The binder covers a surface of an NAD-dependent dehydratase where glycine-rich loops expose their backbone beside a patch of leucine and aromatic side chains, with arginines and a lysine nearby. The binder is a 63-residue minibinder made of two helices and a short C-terminal tail. All structures and effects on binding described here come from computation rather than measurement.

Target sequence: MSRILIAGSTGLVGRHVLERLLADDRFVQVVAPTRRPLAPHPKLSNPIVDYDALPLDAPWWEVDAAISTLGTTLAQAGSREAFRAIDHGYTLAIARAVRDRGATRFGLNSALGANTGSRSFYLRTKGEIEHDIEAIGFVSLVIVRPGLLGGERAEARTAEGIGLFVAKVMGPLLPPKWRISQATRVAAALVDGVAKGLPGRLVVSSEELA

Starting binder: DDDELRALLRVIAFLAWVALDAIYDRYKNGEIGIELPDSFYDLKDEVADAYYELNYRDYYDFD

Structure prediction before any mutation:
Amino acid sequence: MSRILIAGSTGLVGRHVLERLLADDRFVQVVAPTRRPLAPHPKLSNPIVDYDALPLDAPWWEVDAAISTLGTTLAQAGSREAFRAIDHGYTLAIARAVRDRGATRFGLNSALGANTGSRSFYLRTKGEIEHDIEAIGFVSLVIVRPGLLGGERAEARTAEGIGLFVAKVMGPLLPPKWRISQATRVAAALVDGVAKGLPGRLVVSSEELA
Amino acid sequence: DDDELRALLRVIAFLAWVALDAIYDRYKNGEIGIELPDSFYDLKDEVADAYYELNYRDYYDFD
């Protein structure tokens, strides 16, 4: 029976993670810091936070495990510097805060191709957060690297219709790691990985998320 | 409309990235008898960046 923190609970993957955590009896308390309130739930502690001024003395950092699905787009962030501050900076701050208060298990939503040596700004940023989280020294670290994400929201948009047709027709022809990653499977991999808590670093590849 | 174009370009960028990665995998396996030029690596990474720059805002959560 664990206490767990989820950062990034309002996005596509994060919503599925939160839903799974609230329904999972392995977790007795779910802490979800957000900028805006979530729907209440008996297991949910939902502190409203400013990510630029996290309240490090707060008692709700005292959890056994944490998951981050924090992220943004360059368009939403407005600059590469702002993107990195959110994608790398806030995630690292969350990881350090829970580690300092005793967390031993961490799950990170990363990306296919994450690599500190990449010339891609996005993949380098993802690789750097993977590296820096590993250096914190959690007993158990689960890194999930989805590729192209699909999901209910993606299916509701007519603009995705061409993409879904191509994926349906081409799917069996694509190498396994390039097939569409299902947001529900990404969430399951993060939650089940942190719940099992196997010692060491585990990478869940995009092919396991199809 | 602009959302439909972005979605199509995103799929195109993803599939281009897949193709370039497949070439790289064959190179790593010794199946390509020449050195891949720097422009290949640049293109592969630029296509990955294009894919991520075309992602929908609500796929990511900063909240």
């Amino acid at each position: 029976m664990s206490r767990i923190l989820i950062a990034g609970s309002t996005g596509l993957v994060g919503r599925h993670v939160l839903e799974r955590l609230l329904a999972d009896d392995r977790f007795v308390q779910v802490v979800a810091p957000t900028r805006r309130p979530l729907a209440p739930h008996p297991k949910l502690s939902n502190p409203i936070v400013d990510y630029d001024a996290l309240p490090l003395d707060a008692p709700w950092w005292e959890v056994d495990a944490a998951i981050s699905t924090l992220g943004t787009t360059l368009a939403q962030a407005g600059s590469r510097e702002a993107f990195r501050a959110i994608d790398h900076g806030y995630t690292l701050a969350i990881a350090r805060a829970v580690r300092d208060r005793g967390a031993t298990r961490f799950g990170l939503n990363s990306a296919l191709g994450a690599n500190t040596g990449s010339r891609s700004f996005y993949l380098r940023t993802k690789g750097e957060i993977e590296h820096d989280i590993e250096a914190i020294g959690f007993v158990s670290l689960v890194i999930v690297r989805p590729g192209l994400l699909g999901g209910e929201r993606a299916e509701a948009r007519t603009a995705e219709g061409i993409g879904l047709f191509v994926a349906k027709v081409m799917g069996p022809l694509l190498p396994p790691k390039w097939r569409i990653s299902q947001a529900t499977r990404v969430a399951a991999a993060l939650v089940d990985g942190v719940a099992k808590g196997l010692p060491g670093r585990l990478v869940v590849s995009s092919e396991e998320l199809a | 409309d602009d959302d439909e174009l972005r979605a199509l370009l995103r799929v195109i960028a993803f599939l281009a990235w897949v193709a370039l990665d497949a070439i790289y995998d064959r190179y790593k396996n010794g199946e390509i008898g020449i050195e891949l030029p720097d422009s290949f690596y640049d293109l592969k990474d630029e296509v990955a960046d294009a894919y991520y720059e075309l992602n929908y805002r609500d796929y990511y959560d900063f909240d």

Each trial makes one edit to the template, meaning the best design so far. The starting binder is the first template.

The first trial, A7V, enlarges an alanine on helix 1 that rests against the target's A159. Predicted binding stays about the same, so the alanine remains. Valine reaches the target's T158 as well as A159, but the added contact appears to be worth little.

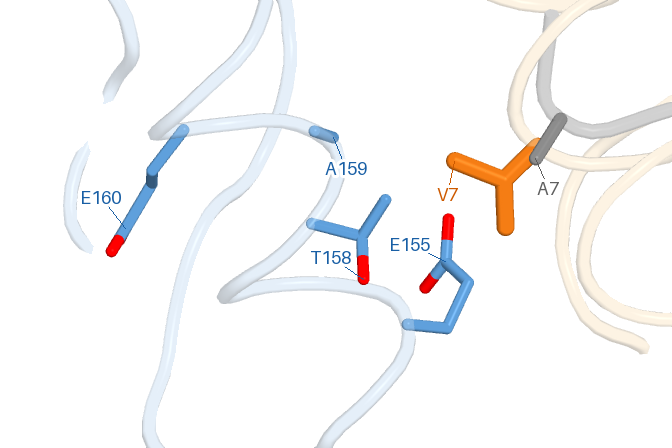
A7V is shown with the old side chain in gray, the new one in orange, and target residues including T158 and A159 in blue. These views use one predicted model apiece and draw its polar contacts as dashes; the description keeps to bonds found in a majority of the models.

On helix 2, D49V replaces an aspartate that hydrogen-bonds to the target's S120 and to the backbone of F121 and Y122. The edit is predicted to impair binding and is set aside. The variant cannot be placed reliably on the target, so its contacts are unknown. A likely reason for the loss is that a carboxylate can accept hydrogen bonds from a hydroxyl and from backbone amides, whereas valine's side chain cannot.

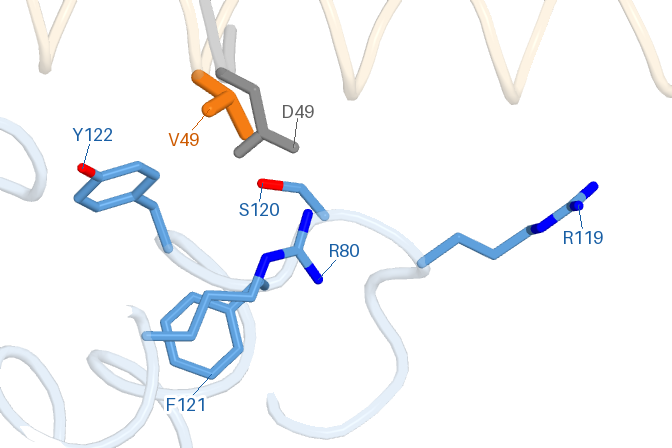
D49V is seen beside the target's S120, F121 and Y122.

D63L changes the last residue of the tail, which lies against the target's T10. This too is predicted to impair binding, and the template is unchanged. The model gives no dependable arrangement to inspect, though leucine may be a poor match for the polar surroundings, which include the target's R35 and R36.

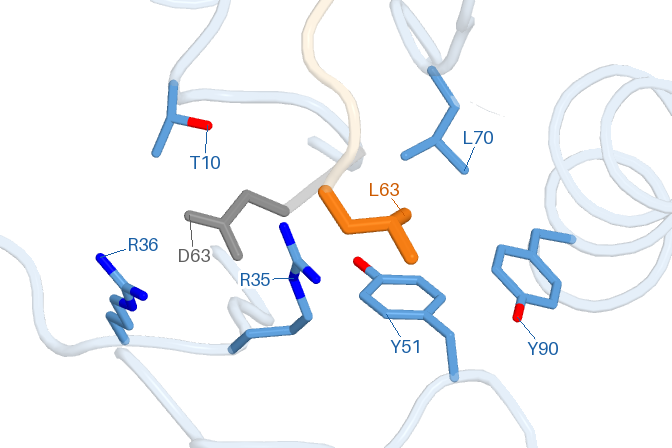
D63L appears with target residues T10, R35 and R36.

Late in helix 2, Y56N exchanges a tyrosine that touches the target's E160 for a small amide. It is predicted to improve binding greatly and becomes the template. Asparagine hydrogen-bonds to the backbone of the target's T72. Contacts shift elsewhere too: binder R10 gains a hydrogen bond to the backbone of target L149, while binder D25 loses its salt bridge to target K177. Such scattered changes suggest that removing the ring lets the whole binder settle differently.

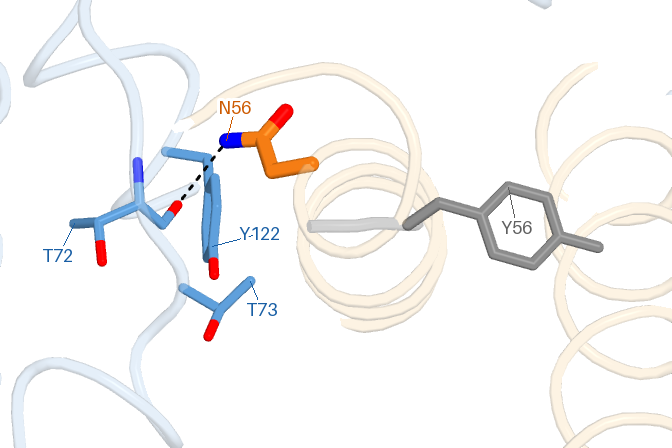
Y56N is drawn near the target's T72, T73 and Y122, with the old binder laid onto the new pose.

F62Y adds a hydroxyl to a ring in the tail that nestles among the target's R35, T72, I86 and Y90. The edit has little predicted effect on binding, and phenylalanine stays. Tyrosine keeps the same partners, so the shared ring probably does the work. The binder's neighboring D61 gains hydrogen bonds to target T10 and G11, with no evident benefit.

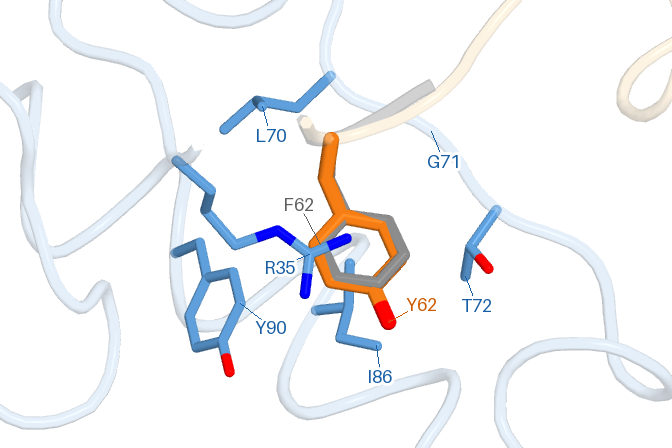
F62Y sits among target residues R35, T72, I86 and Y90.

D63N removes the side-chain charge from the terminal aspartate, which in the current template touches the target's T10 and forms salt bridges with R35 and R36. The change is predicted to improve binding and is carried forward. Asparagine trades the salt bridges for hydrogen bonds to the backbone of those arginines, and its own backbone bonds to the target's Y51. An amide can both donate and accept hydrogen bonds, which may suit this exposed loop.

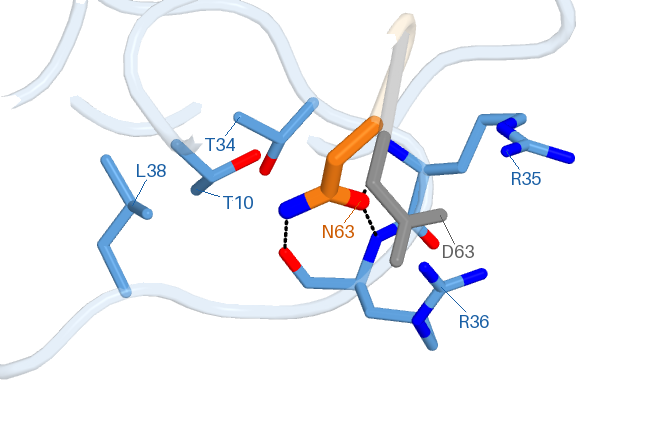
D63N is shown against the target's T10, T34, R35 and R36.

Y51V shrinks the binder's own Y51, on helix 2, which leans on the target's L148 and hydrogen-bonds to the backbone of G147 and L149. Valine is predicted to impair binding, so it is dropped. It still touches L148, but the tyrosine's hydrogen bonds are gone and helix 1 loses contacts with target L112, G147 and L164. Either the ring or its hydroxyl could matter, since this edit removes both.

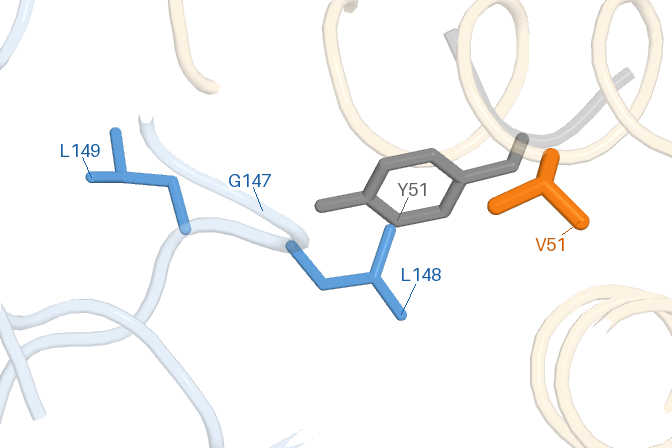
Y51V faces target residues G147, L148 and L149.

V11L lengthens a helix 1 side chain that fits against the target's G163 and L164. The edit is predicted to impair binding severely, and the template keeps valine. Leucine retains only the G163 contact, and the binder's F14 and W17 lose touch with target G147 and L112, respectively. Glycine lets a partner approach closely, so a longer side chain may prop the helices apart.

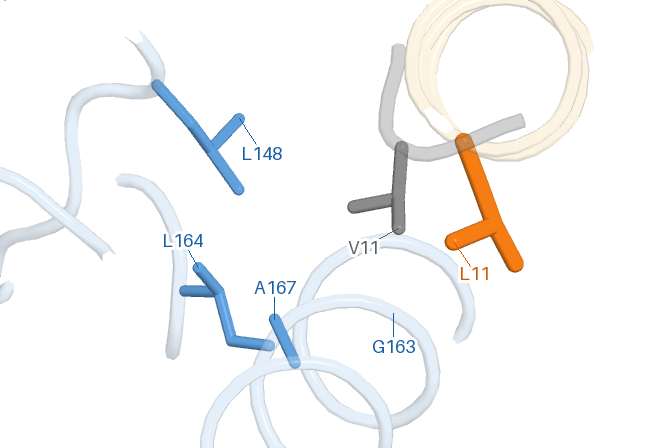
V11L is pictured with the target's G163, L164 and A167.

Near the N-terminus, D3A trims an aspartate that only grazes the target's R157. Modelled binding hardly moves, and the edit is not kept. Alanine is just as marginal a neighbor of R157, as might be expected at the fringe of an interface.

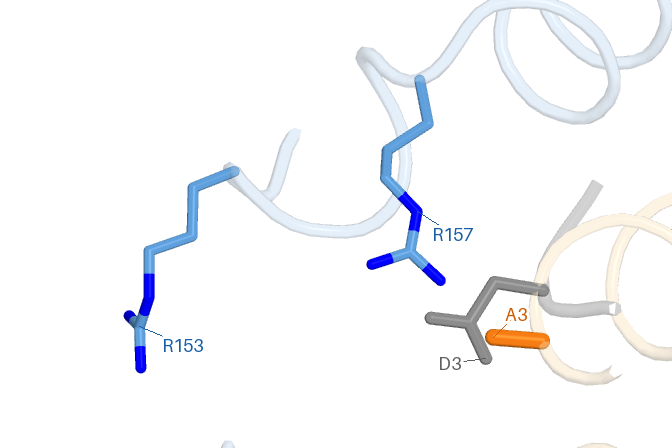
D3A lies near target residues R153 and R157.

N56W puts the largest aromatic side chain in place of the asparagine bonded to the backbone of the target's T72. It is predicted to impair binding sharply, so asparagine remains. Tryptophan loses that bond and merely brushes target T73 and L149, while binder R10 loses its bond to L149. Both large rings tried here fare far worse than asparagine, which suggests that bulk interferes with how the binder sits.

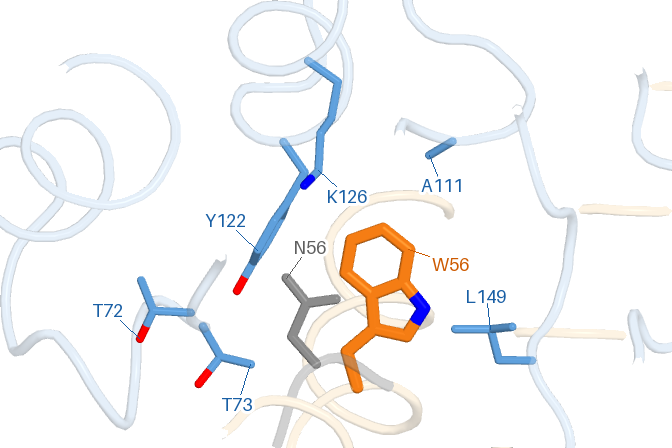
N56W is shown amid the target's T72, T73, Y122 and L149.

E4Y alters a glutamate at the start of helix 1 that has only a glancing contact with the target's R157. Binding is predicted to be much the same, leaving the template as it is. The ring does lie against R157, but a contact this peripheral probably contributes little.

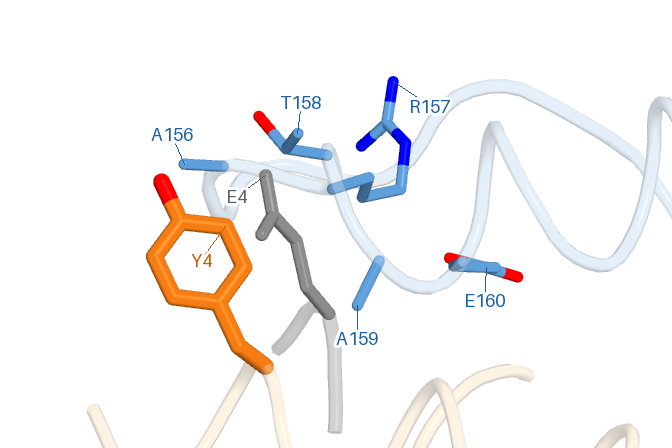
E4Y appears beside target residues R157, T158 and A159.

Y51F removes just the hydroxyl from the binder tyrosine that touches target L148 and bonds to the backbone of G147 and L149. This edit is predicted to improve binding, and it joins the template. Phenylalanine presses against G147 and L148, while the binder's N55 picks up a hydrogen bond to the G147 backbone. Read alongside Y51V, the result suggests that the ring is the useful part and that a neighbor can satisfy the target's backbone.

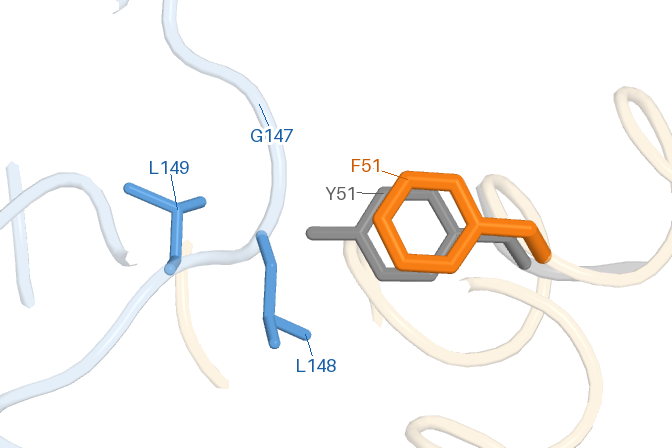
Y51F is drawn with the target's G147, L148 and L149.

N63D restores the terminal aspartate, replacing the asparagine that bonds to the backbone of target R35 and R36. Predicted binding is essentially level, and asparagine stays. The salt bridges to both arginines return. The contacts do not explain why asparagine's earlier advantage is absent, but the template now carries F51, and an edit's value can depend on its background.

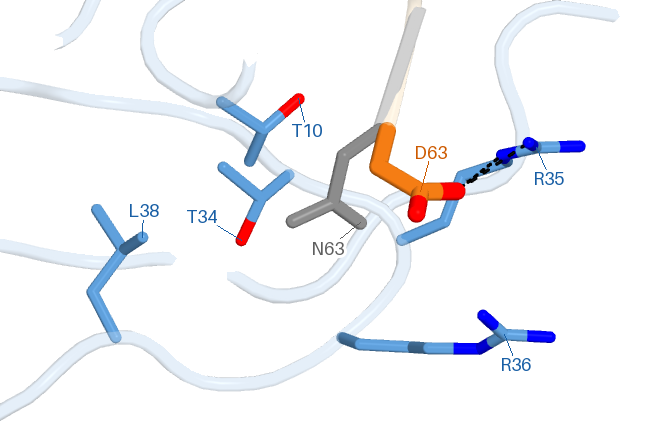
N63D is seen next to target residues T10, R35 and R36.

E4R reverses the charge of a glutamate that now rests on the target's A159. No clear change in binding is predicted, so the template keeps glutamate. Arginine forms a salt bridge with the target's E160. At the rim, water competes for charged groups, which may be why the pairing brings no gain.

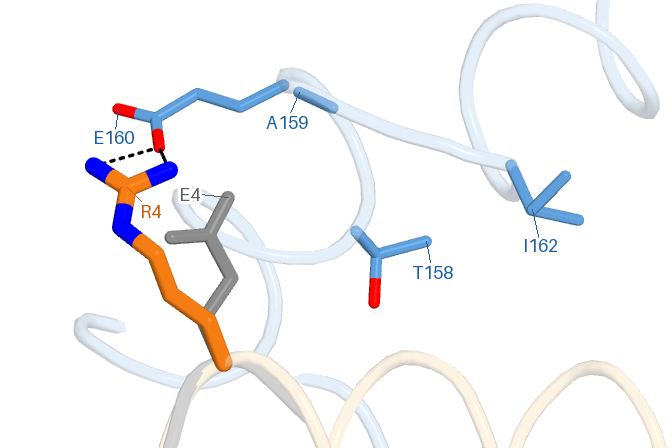
E4R is shown near the target's A159 and E160.

D45G removes a helix 2 side chain that contacts the target's R119 and S120 and forms a salt bridge with the arginine. Glycine is predicted to improve binding and is adopted. It makes scant contact itself, but binder D38 now forms a salt bridge with R119, and binder Y41 lies against the same arginine. Glycine usually destabilizes a helix, so the gain may come from making room for R119 to meet these other partners.

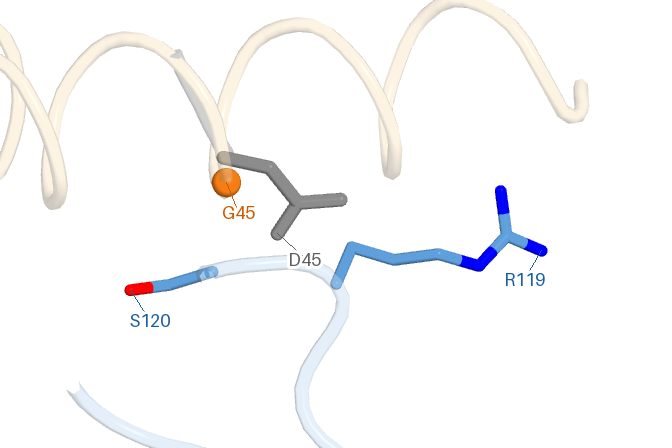
D45G is pictured beside target residues R119 and S120.

The best design overall is D45G + Y51F + Y56N + D63N, a combination predicted to improve binding greatly over the start.

Final binder: DDDELRALLRVIAFLAWVALDAIYDRYKNGEIGIELPDSFYDLKGEVADAFYELNNRDYYDFN

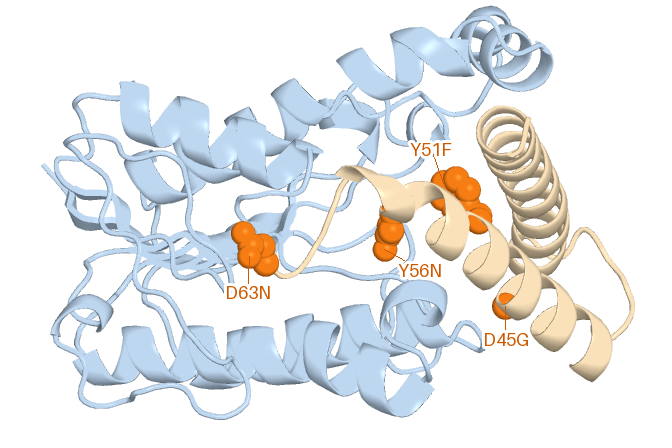
The final complex shows the target in pale blue and the binder in pale orange, with side chains that differ from the start as orange spheres.

The predictions favor a binder that combines close nonpolar packing with hydrogen bonds to this target's loop backbone. On helix 1, that means a compact V11 against target G163. The binder's F14, W17 and V18, which were not varied, gather around target W178. Helix 2 does best with aspartate at 49 for the target's S120 to Y122 stretch, a plain aromatic ring at 51 against target G147 and L148, and a small polar residue at 56. N56's bond to target T72 is absent from the final model, so its size may count for more than that bond. Glycine is favored over aspartate at binder position 45, with D38, Y41 and D42 engaging target R119. In the tail, either phenylalanine or tyrosine serves at 62, and position 63 suits asparagine or, in the later template, aspartate.

The predictions argue against extra bulk at binder positions 11 and 56, loss of the ring at 51, and nonpolar replacements at 49 and 63. Positions 3, 4 and 7 tolerate the edits tried, but added contacts there bring no predicted gain in binding.